The starting design is an 84-residue helical minibinder that rests its first two helices against an OsmC-like protein from Actinomycetes.

Target sequence: MTTLSPFGVTAGAGSLRPVAGVTLPHTWTTDGIVGHPASNGAQVLHLAVAVCVLDDTFREALELGIEVTGVAATADGTFDDGWRSTGIVYTLTVDSPAAADDIARLVARVDDVAEIPQALRAGTDVRRSTGD

Starting binder sequence: SREERELAELKAQLRDIYTRYEYLLFTAVDDIRDDDQREMARLMQELLRAFARGASFAEIRRLLRAASDLLEQIERDVEAAARQ

The predicted pose of the binder on its target:
Amino acid sequence: MTTLSPFGVTAGAGSLRPVAGVTLPHTWTTDGIVGHPASNGAQVLHLAVAVCVLDDTFREALELGIEVTGVAATADGTFDDGWRSTGIVYTLTVDSPAAADDIARLVARVDDVAEIPQALRAGTDVRRSTGD
Amino acid sequence: SREERELAELKAQLRDIYTRYEYLLFTAVDDIRDDDQREMARLMQELLRAFARGASFAEIRRLLRAASDLLEQIERDVEAAARQ
């Protein structure tokens, strides 16, 4: 996965914030999180992953005492003939004055705790309400 | 040590502040003034840097007081909007 598919997305904040896209308010940066594209459910699914790992990077950086200037994340995936996801891959880039080993610890910690990836890994149940 | 306990306590105070603020940001963003959103984000960035760089406890306490005061104002604004 060296090039994003049409369903691949990017999200960024701080020094790595994209110039245009959907903007989300953000606890840790004044100009918010920008993500793109967001034109369909597959892209929005991938944005949920990218935004979650990005946001958690700021929280976990605080817990580890690591300074972060900006974060970017990508998420992409493929689908079978029935449009079922066959997997999602994300990347995480951290702009930071910290040492490479500290950044590696941060990225590994985020992968361990990030809630949306964990829900997808676990296969979180989705049901239609029965009150219809 | 006592210094380690003090640092852990200050970090816990920050965790309480950003947890409460994130809840409001996620559920009531339209009731938070844009200027207050920007100022809170600025304070959070300064606190993250202060902890990462080992700033003095006095500086961290000053930033925490500013963030706590702003959070309380934001909570009042959101509560007032809910009563309309």
């Amino acid at each position: 996965m060296t090039t994003l598919s049409p369903f691949g997305v990017t999200a960024g904040a701080g020094s790595l914030r994209p110039v245009a896209g959907v903007t989300l308010p953000h606890t840790w940066t004044t100009d918010g999180i920008v993500g793109h594209p967001a034109s369909n459910g597959a892209q929005v699914l991938h944005l949920a992953v990218a935004v979650c790992v990005l946001d958690d990077t700021f929280r976990e950086a605080l817990e580890l005492g690591i300074e972060v200037t900006g974060v970017a994340a990508t998420a992409d995936g493929t689908f079978d003939d029935g449009w079922r996801s066959t997997g999602i891959v994300y990347t995480l880039t951290v702009d930071s004055p910290a040492a490479a080993d500290d950044i590696a610890r941060l990225v590994a910690r985020v992968d361990d705790v990030a809630e949306i990836p964990q829900a997808l890994r676990a296969g979180t149940d989705v049901r239609r309400s029965t009150g219809d | 040590s006592r210094e380690e306990r003090e640092l852990a306590e200050l970090k816990a105070q920050l965790r309480d502040i950003y947890t409460r603020y994130e809840y409001l940001l996620f559920t009531a963003v339209d009731d938070i003034r844009d200027d207050d959103q920007r100022e809170m984000a600025r304070l959070m960035q300064e606190l993250l840097r202060a902890f990462a760089r080992g700033a003095s406890f006095a500086e961290i306490r000053r930033l925490l007081r500013a963030a706590s005061d702003l959070l309380e104002q934001i909570e009042r604004d959101v509560e007032a909007a809910a009563r309309q």

On binder helix 1, K11, L14, R15 and Y18 gather around L62 and E63 of a target helix. Binder Y21, E22 and L25, with V29 in the following loop, meet target loop residues P25 to T27. Binder helix 2 covers target T27 to T30 and extends to L62, I66 and E67.

All structures and binding effects here are inferred by computation, not observed. Each variant is made from, and compared with, the best design so far, called the incumbent.

## Variant 1

Q: What does R15D+E22Q+L25F+R42K do to the starting design?

A: It ranks worse. Binder R15 forms a salt bridge with target E63, whereas D15 sets one negative charge beside another, a likely cause. Binder Q22 retains the hydrogen bond to target T27, F25 extends its packing to T27, and position 42 stays peripheral.

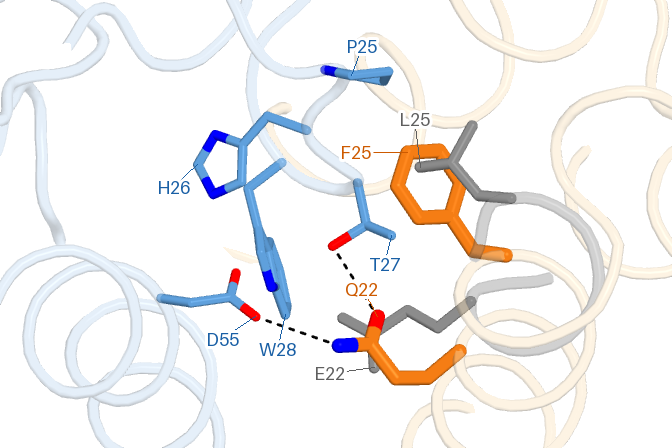
Binder L25F and E22Q, old side chains gray and new ones orange, with target P25, H26, T27 and D55 in blue. Here and below, any dashes link polar atoms that lie close in one sampled model; some don't hold up in repeat predictions, and the text doesn't count them.

## Variant 2

Q: How does E22D fare?

A: It is predicted to be tolerated, and the incumbent stays. The shorter acid on helix 1 still hydrogen-bonds to target T27. It gives up packing there but is no longer near the like charge of target D55, effects that may offset each other. Binder R49 also stops packing against target E67.

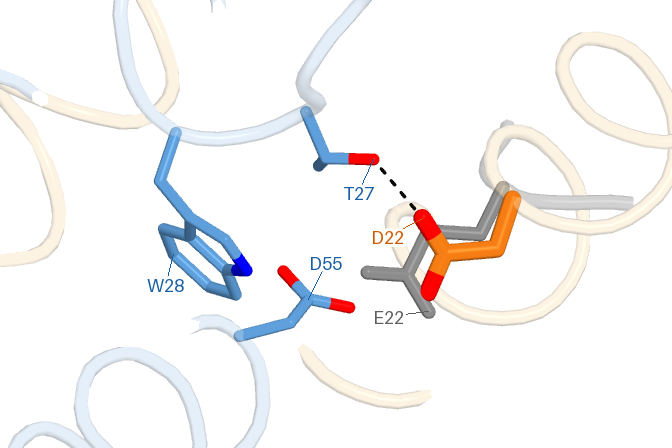
Binder E22D with target T27, W28 and D55.

## Variant 3

Q: What follows from E22K+L25I+V29I+R42Y?

A: The predicted effect is negative. Binder K22 gains a salt bridge to target D55 but leaves T27, and I25 loses the contacts with target P25 and H26. Binder positions 29 and 42 behave as before. The new charge pair may not repay the looser fit along the target loop.

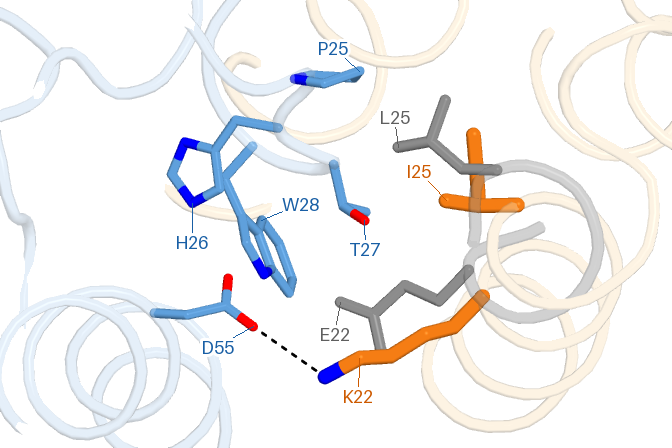
Binder E22K and L25I with target P25, H26, T27 and D55.

## Variant 4

Q: What is the effect of R15E alone?

A: It is predicted to destabilize the complex. The salt bridge from helix 1 to target E63 becomes an encounter between two acids. This supports the inference that repulsion at this position also hurts variant 1.

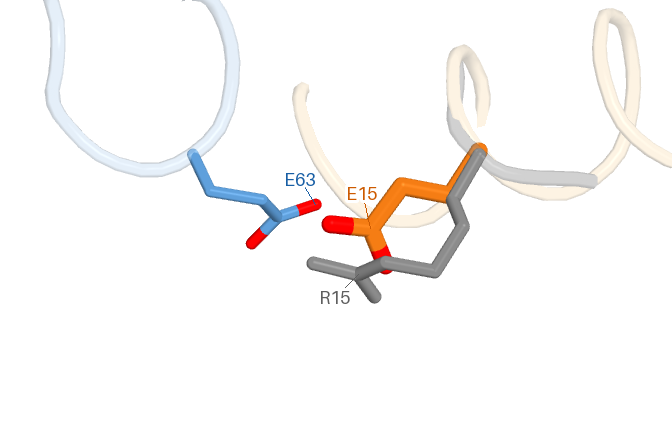
Binder R15E with target E63.

## Variant 5

Q: How does Y18H+Q37W+M44E+L48H compare?

A: It ranks far worse, and the binder cannot be placed reliably. In the incumbent, binder Y18, M44 and L48 all lie against target W28, while Q37 only grazes P25. Polar or charged replacements probably suit this hydrophobic cluster poorly, although no one substitution can be blamed.

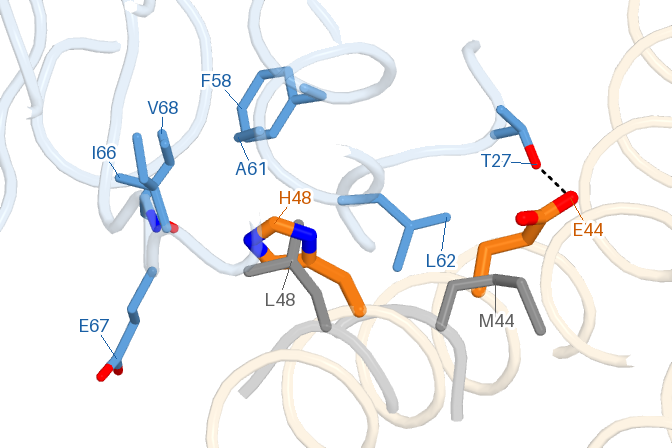
Binder L48H and M44E with target T27, F58, L62 and E67.

## Variant 6

Q: What happens with E22P+V29T+R49L+A52K?

A: The combination is predicted to be highly damaging, leaving the binding geometry uncertain. Proline may distort helix 1 where binder E22 meets target T27, and threonine adds polarity beside target P25. On helix 2, leucine cannot reproduce the salt bridge to target E67, and lysine may crowd the spot where A52 fits against target I66 and E67.

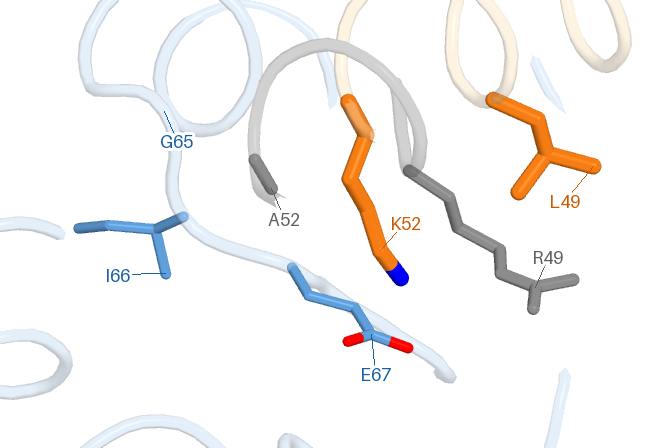
Binder A52K and R49L with target G65, I66 and E67.

## Variant 7

Q: Where does Y18N rank?

A: It ranks worse. The tyrosine on helix 1 spans target W28, R59 and L62 and hydrogen-bonds to E63; asparagine reaches only W28. Binder V29 also loses target P25. The cost could come from these losses or from placing a polar amide against tryptophan.

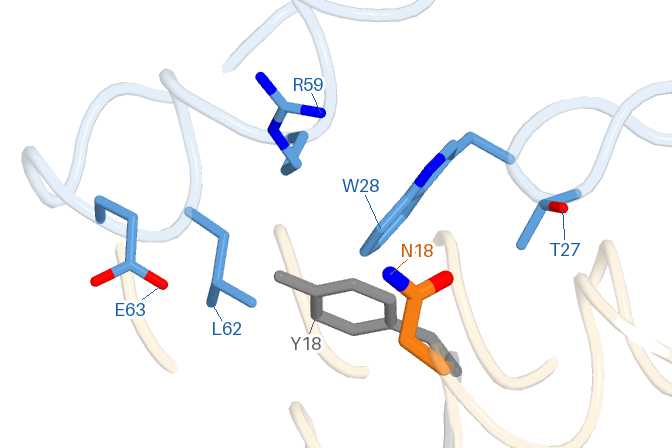
Binder Y18N with target W28, R59, L62 and E63.

## Variant 8

Q: What does Q45H do?

A: It is predicted to stabilize the complex and becomes the incumbent. On helix 2, glutamine lies against target W28 and hydrogen-bonds to its backbone. Histidine instead bonds to the backbone of target V68, in a different loop. Its more rigid ring may present a hydrogen-bonding group well at this spot.

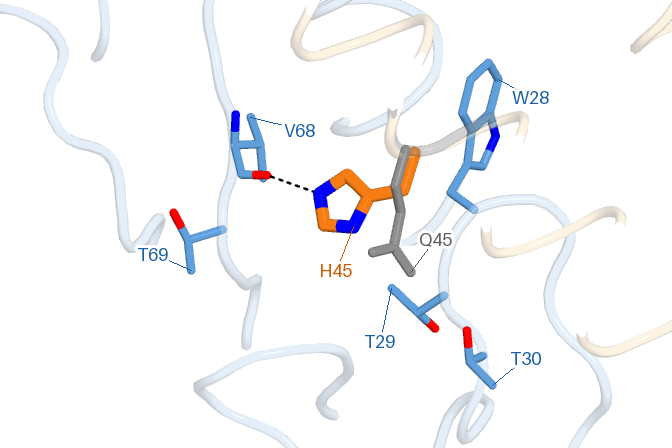
Binder Q45H with target W28, T29 and V68.

## Variant 9

Q: How does K11R+Y18K+E22K+L48R fare?

A: The predicted effect is strongly negative, with no dependable placement of the binder. In the incumbent, binder L48 nestles among target W28, F58, L62 and E67, a largely hydrophobic setting that probably disfavors arginine. The other substitutions may disturb helix 1 hydrogen bonds to target T27, L62 and E63.

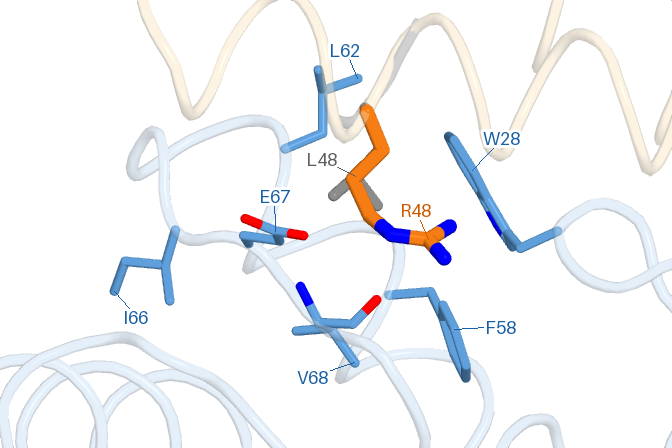
Binder L48R, laid onto the earlier design's pose, with target W28, F58, L62 and E67.

## Variant 10

Q: What comes of R49K?

A: It ranks about the same and is not kept. Both side chains reach from helix 2 to lie against target E67, so either long, positive residue seems to serve.

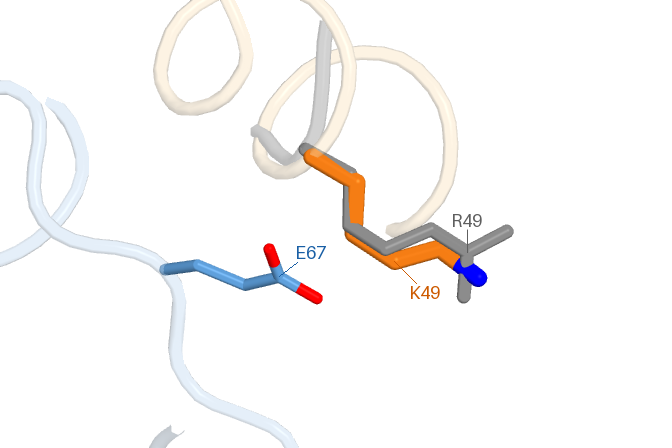
Binder R49K with target E67.

## Variant 11

Q: What is the effect of L14I+D30Q+R49K+F51I?

A: It is predicted to be advantageous, and all four substitutions carry forward. Binder I14 keeps target L62, K49 keeps E67, and Q30 makes no lasting contact. Binder I51 only brushes target L62 and G65, where phenylalanine rested against L62, and binder K11 and Y18 lose their L62 contacts. These contacts do not explain the gain, and no single substitution earns the credit.

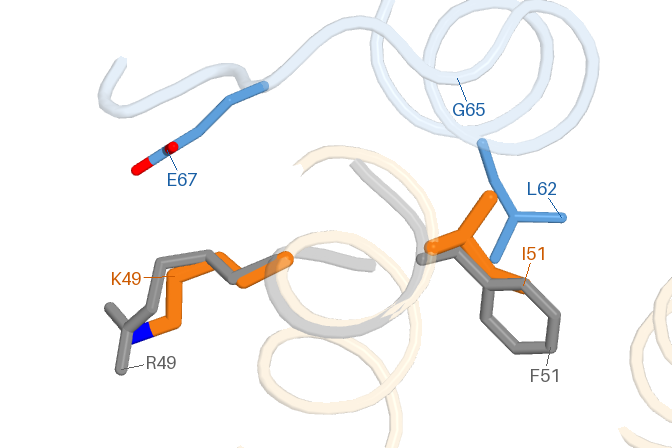
Binder R49K and F51I with target L62, G65 and E67.

## Variant 12

Q: How does L25Q+R38S+H45I+I51Q compare?

A: It ranks far worse, despite new hydrogen bonds from binder Q25 to target T27 and from binder Q51 to the target L62 backbone. Binder I45 cannot maintain the bond to target V68, and Q25 gives up packing against target P25 and H26; position 38 remains peripheral. Binder M44, L48 and R53 also lose target T27, F58 and E67, respectively. Together, the losses plausibly outweigh the new bonds.

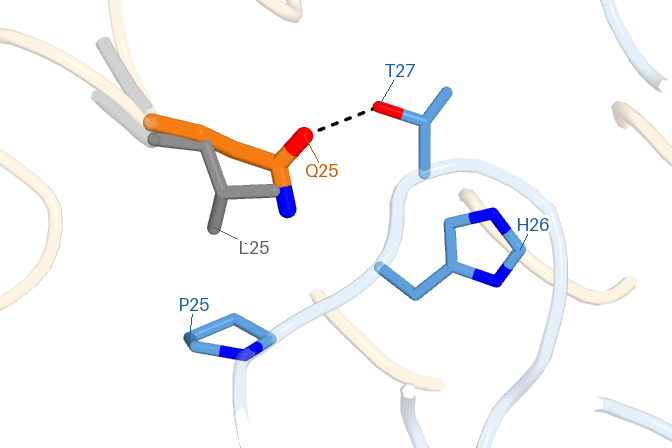
Binder L25Q with target P25, H26 and T27.

## Variant 13

Q: What happens with E22G?

A: It is predicted to be damaging. Glycine loses the hydrogen bond to target T27 and may make helix 1 more flexible. Contacts shift elsewhere too: binder Y18 loses its bond to target E63, L48 trades target F58 and E67 for A61, and I51 settles against target L62.

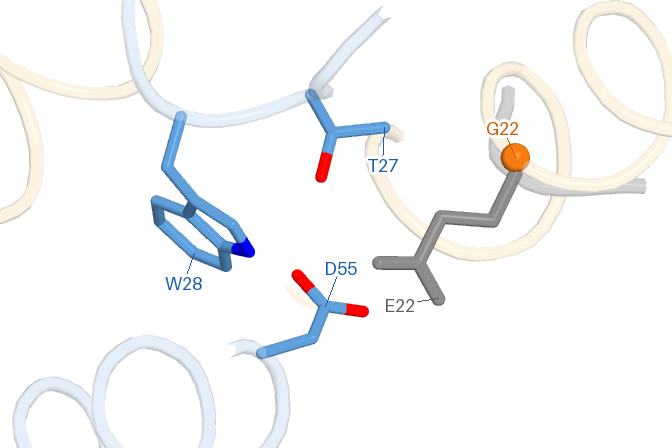
Binder E22G with target T27, W28 and D55.

## Variant 14

Q: What does E22D do in the current incumbent?

A: It is again predicted to be tolerated, and E22 stays. Aspartate sheds both the packing against target T27 and the closeness to D55, but preserves the T27 hydrogen bond. Set beside glycine, this suggests that the bond matters more than side-chain length.

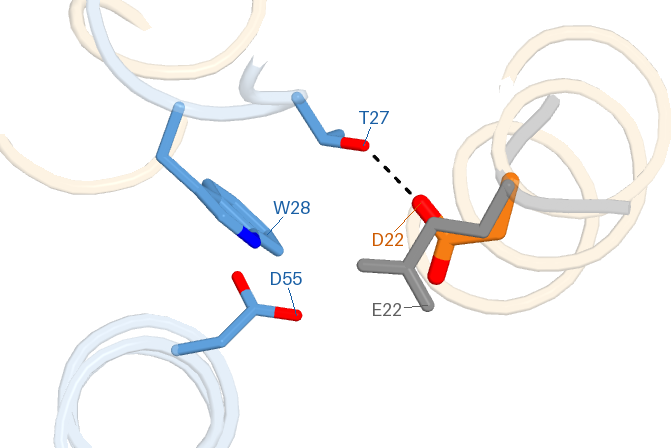
Binder E22D beside target T27, W28 and D55.

## Variant 15

Q: Where does Y18A rank?

A: It ranks about level with the incumbent and is not adopted. Alanine keeps target W28 but loses R59 and E63. Binder I14 gains target W28, H45 moves its backbone bond from target V68 to W28, and L48 trades target F58 and E67 for A61. This rearrangement may compensate. Lost bulk alone thus seems a poor explanation for Y18N; the amide's polarity or the different incumbent may matter.

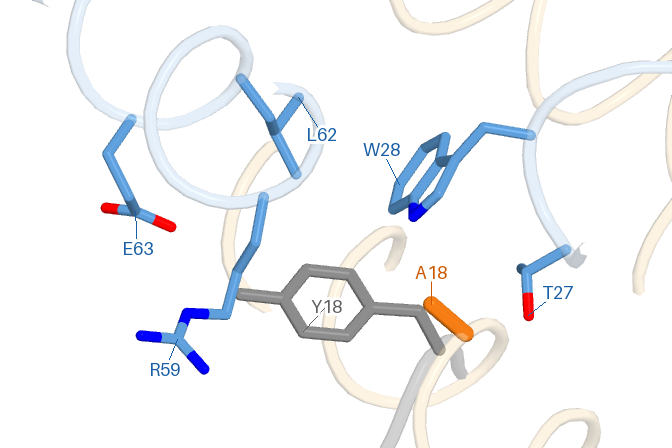
Binder Y18A with target W28, R59, L62 and E63.

## Variant 16

Q: What follows from K49R+I51F+R53K+E59A?

A: The predicted effect is negative. Binder R49 and K53 both form salt bridges with target E67, R38 gains one with target D31, and F51 regains packing against target L62. Binder position 59, on helix 3, makes no stable contact. However, binder L48 loses target W28, and H45 switches from the target V68 backbone to that of W28. The lost packing may be the cost, since variant 15 accommodates the same H45 switch.

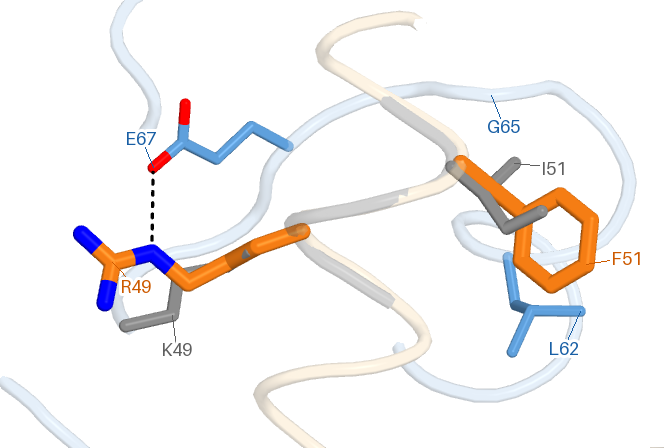
Binder I51F and K49R with target L62, G65 and E67.

## Variant 17

Q: How does E22R+R38I+M44K+K49R fare?

A: It is predicted to destabilize the complex greatly, and no trustworthy arrangement emerges. Lysine puts a charge where binder M44 covers target T27 and W28, and R22 may forfeit the T27 hydrogen bond. These seem likelier causes than the peripheral R38I or conservative K49R, but none is isolated.

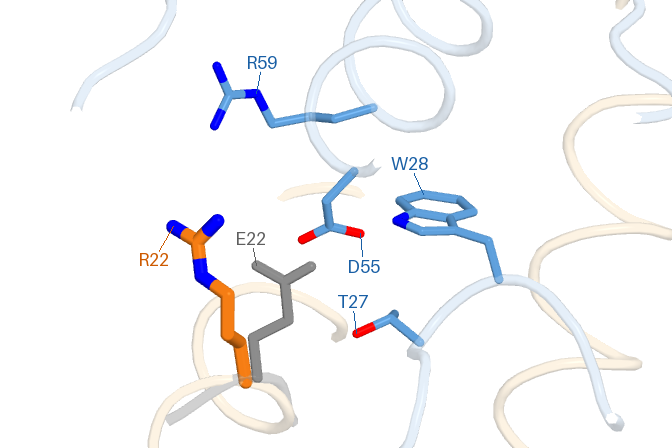
Binder E22R, laid onto the earlier design's pose, with target T27, W28, D55 and R59.

## The resulting design

The best design overall is variant 11, carrying L14I+D30Q+Q45H+R49K+F51I. It ranks far better than the start, and its interface is predicted with confidence.

Final binder sequence: SREERELAELKAQIRDIYTRYEYLLFTAVQDIRDDDQREMARLMHELLKAIARGASFAEIRRLLRAASDLLEQIERDVEAAARQ

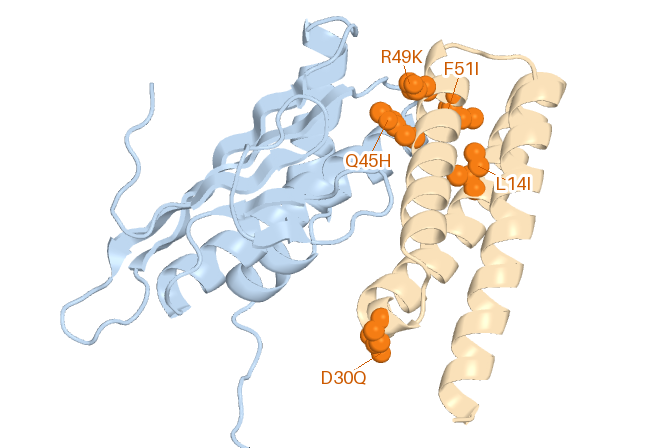
The whole final complex, target pale blue and binder pale orange, with side chains that differ from the start as orange spheres.

The predictions favor a hydrophobic center, with binder M44 against target T27 and W28, L48 among target W28, F58 and L62, and an aliphatic residue at 14 against L62. Binder L25 and the small A52 cover the target loops on either side. Evidence for these positions comes from contacts and combined substitutions only.

Around that center, they favor arginine at binder position 15 facing target E63, glutamate or aspartate at 22 bonding to target T27, and histidine at 45 within reach of the target V68 backbone. Positive side chains at 49 and 53 complement target E67. Binder position 18 accepts tyrosine or alanine, and isoleucine suffices at 51.

They disfavor an acid at binder position 15, asparagine at 18 and glycine at 22. Every combination with proline or a positive residue at 22, or a polar or charged replacement at 44 or 48, also ranks worse. Extra salt bridges and hydrogen bonds bring no predicted benefit in the combinations that sacrifice packing along the target's P25 to W28 loop.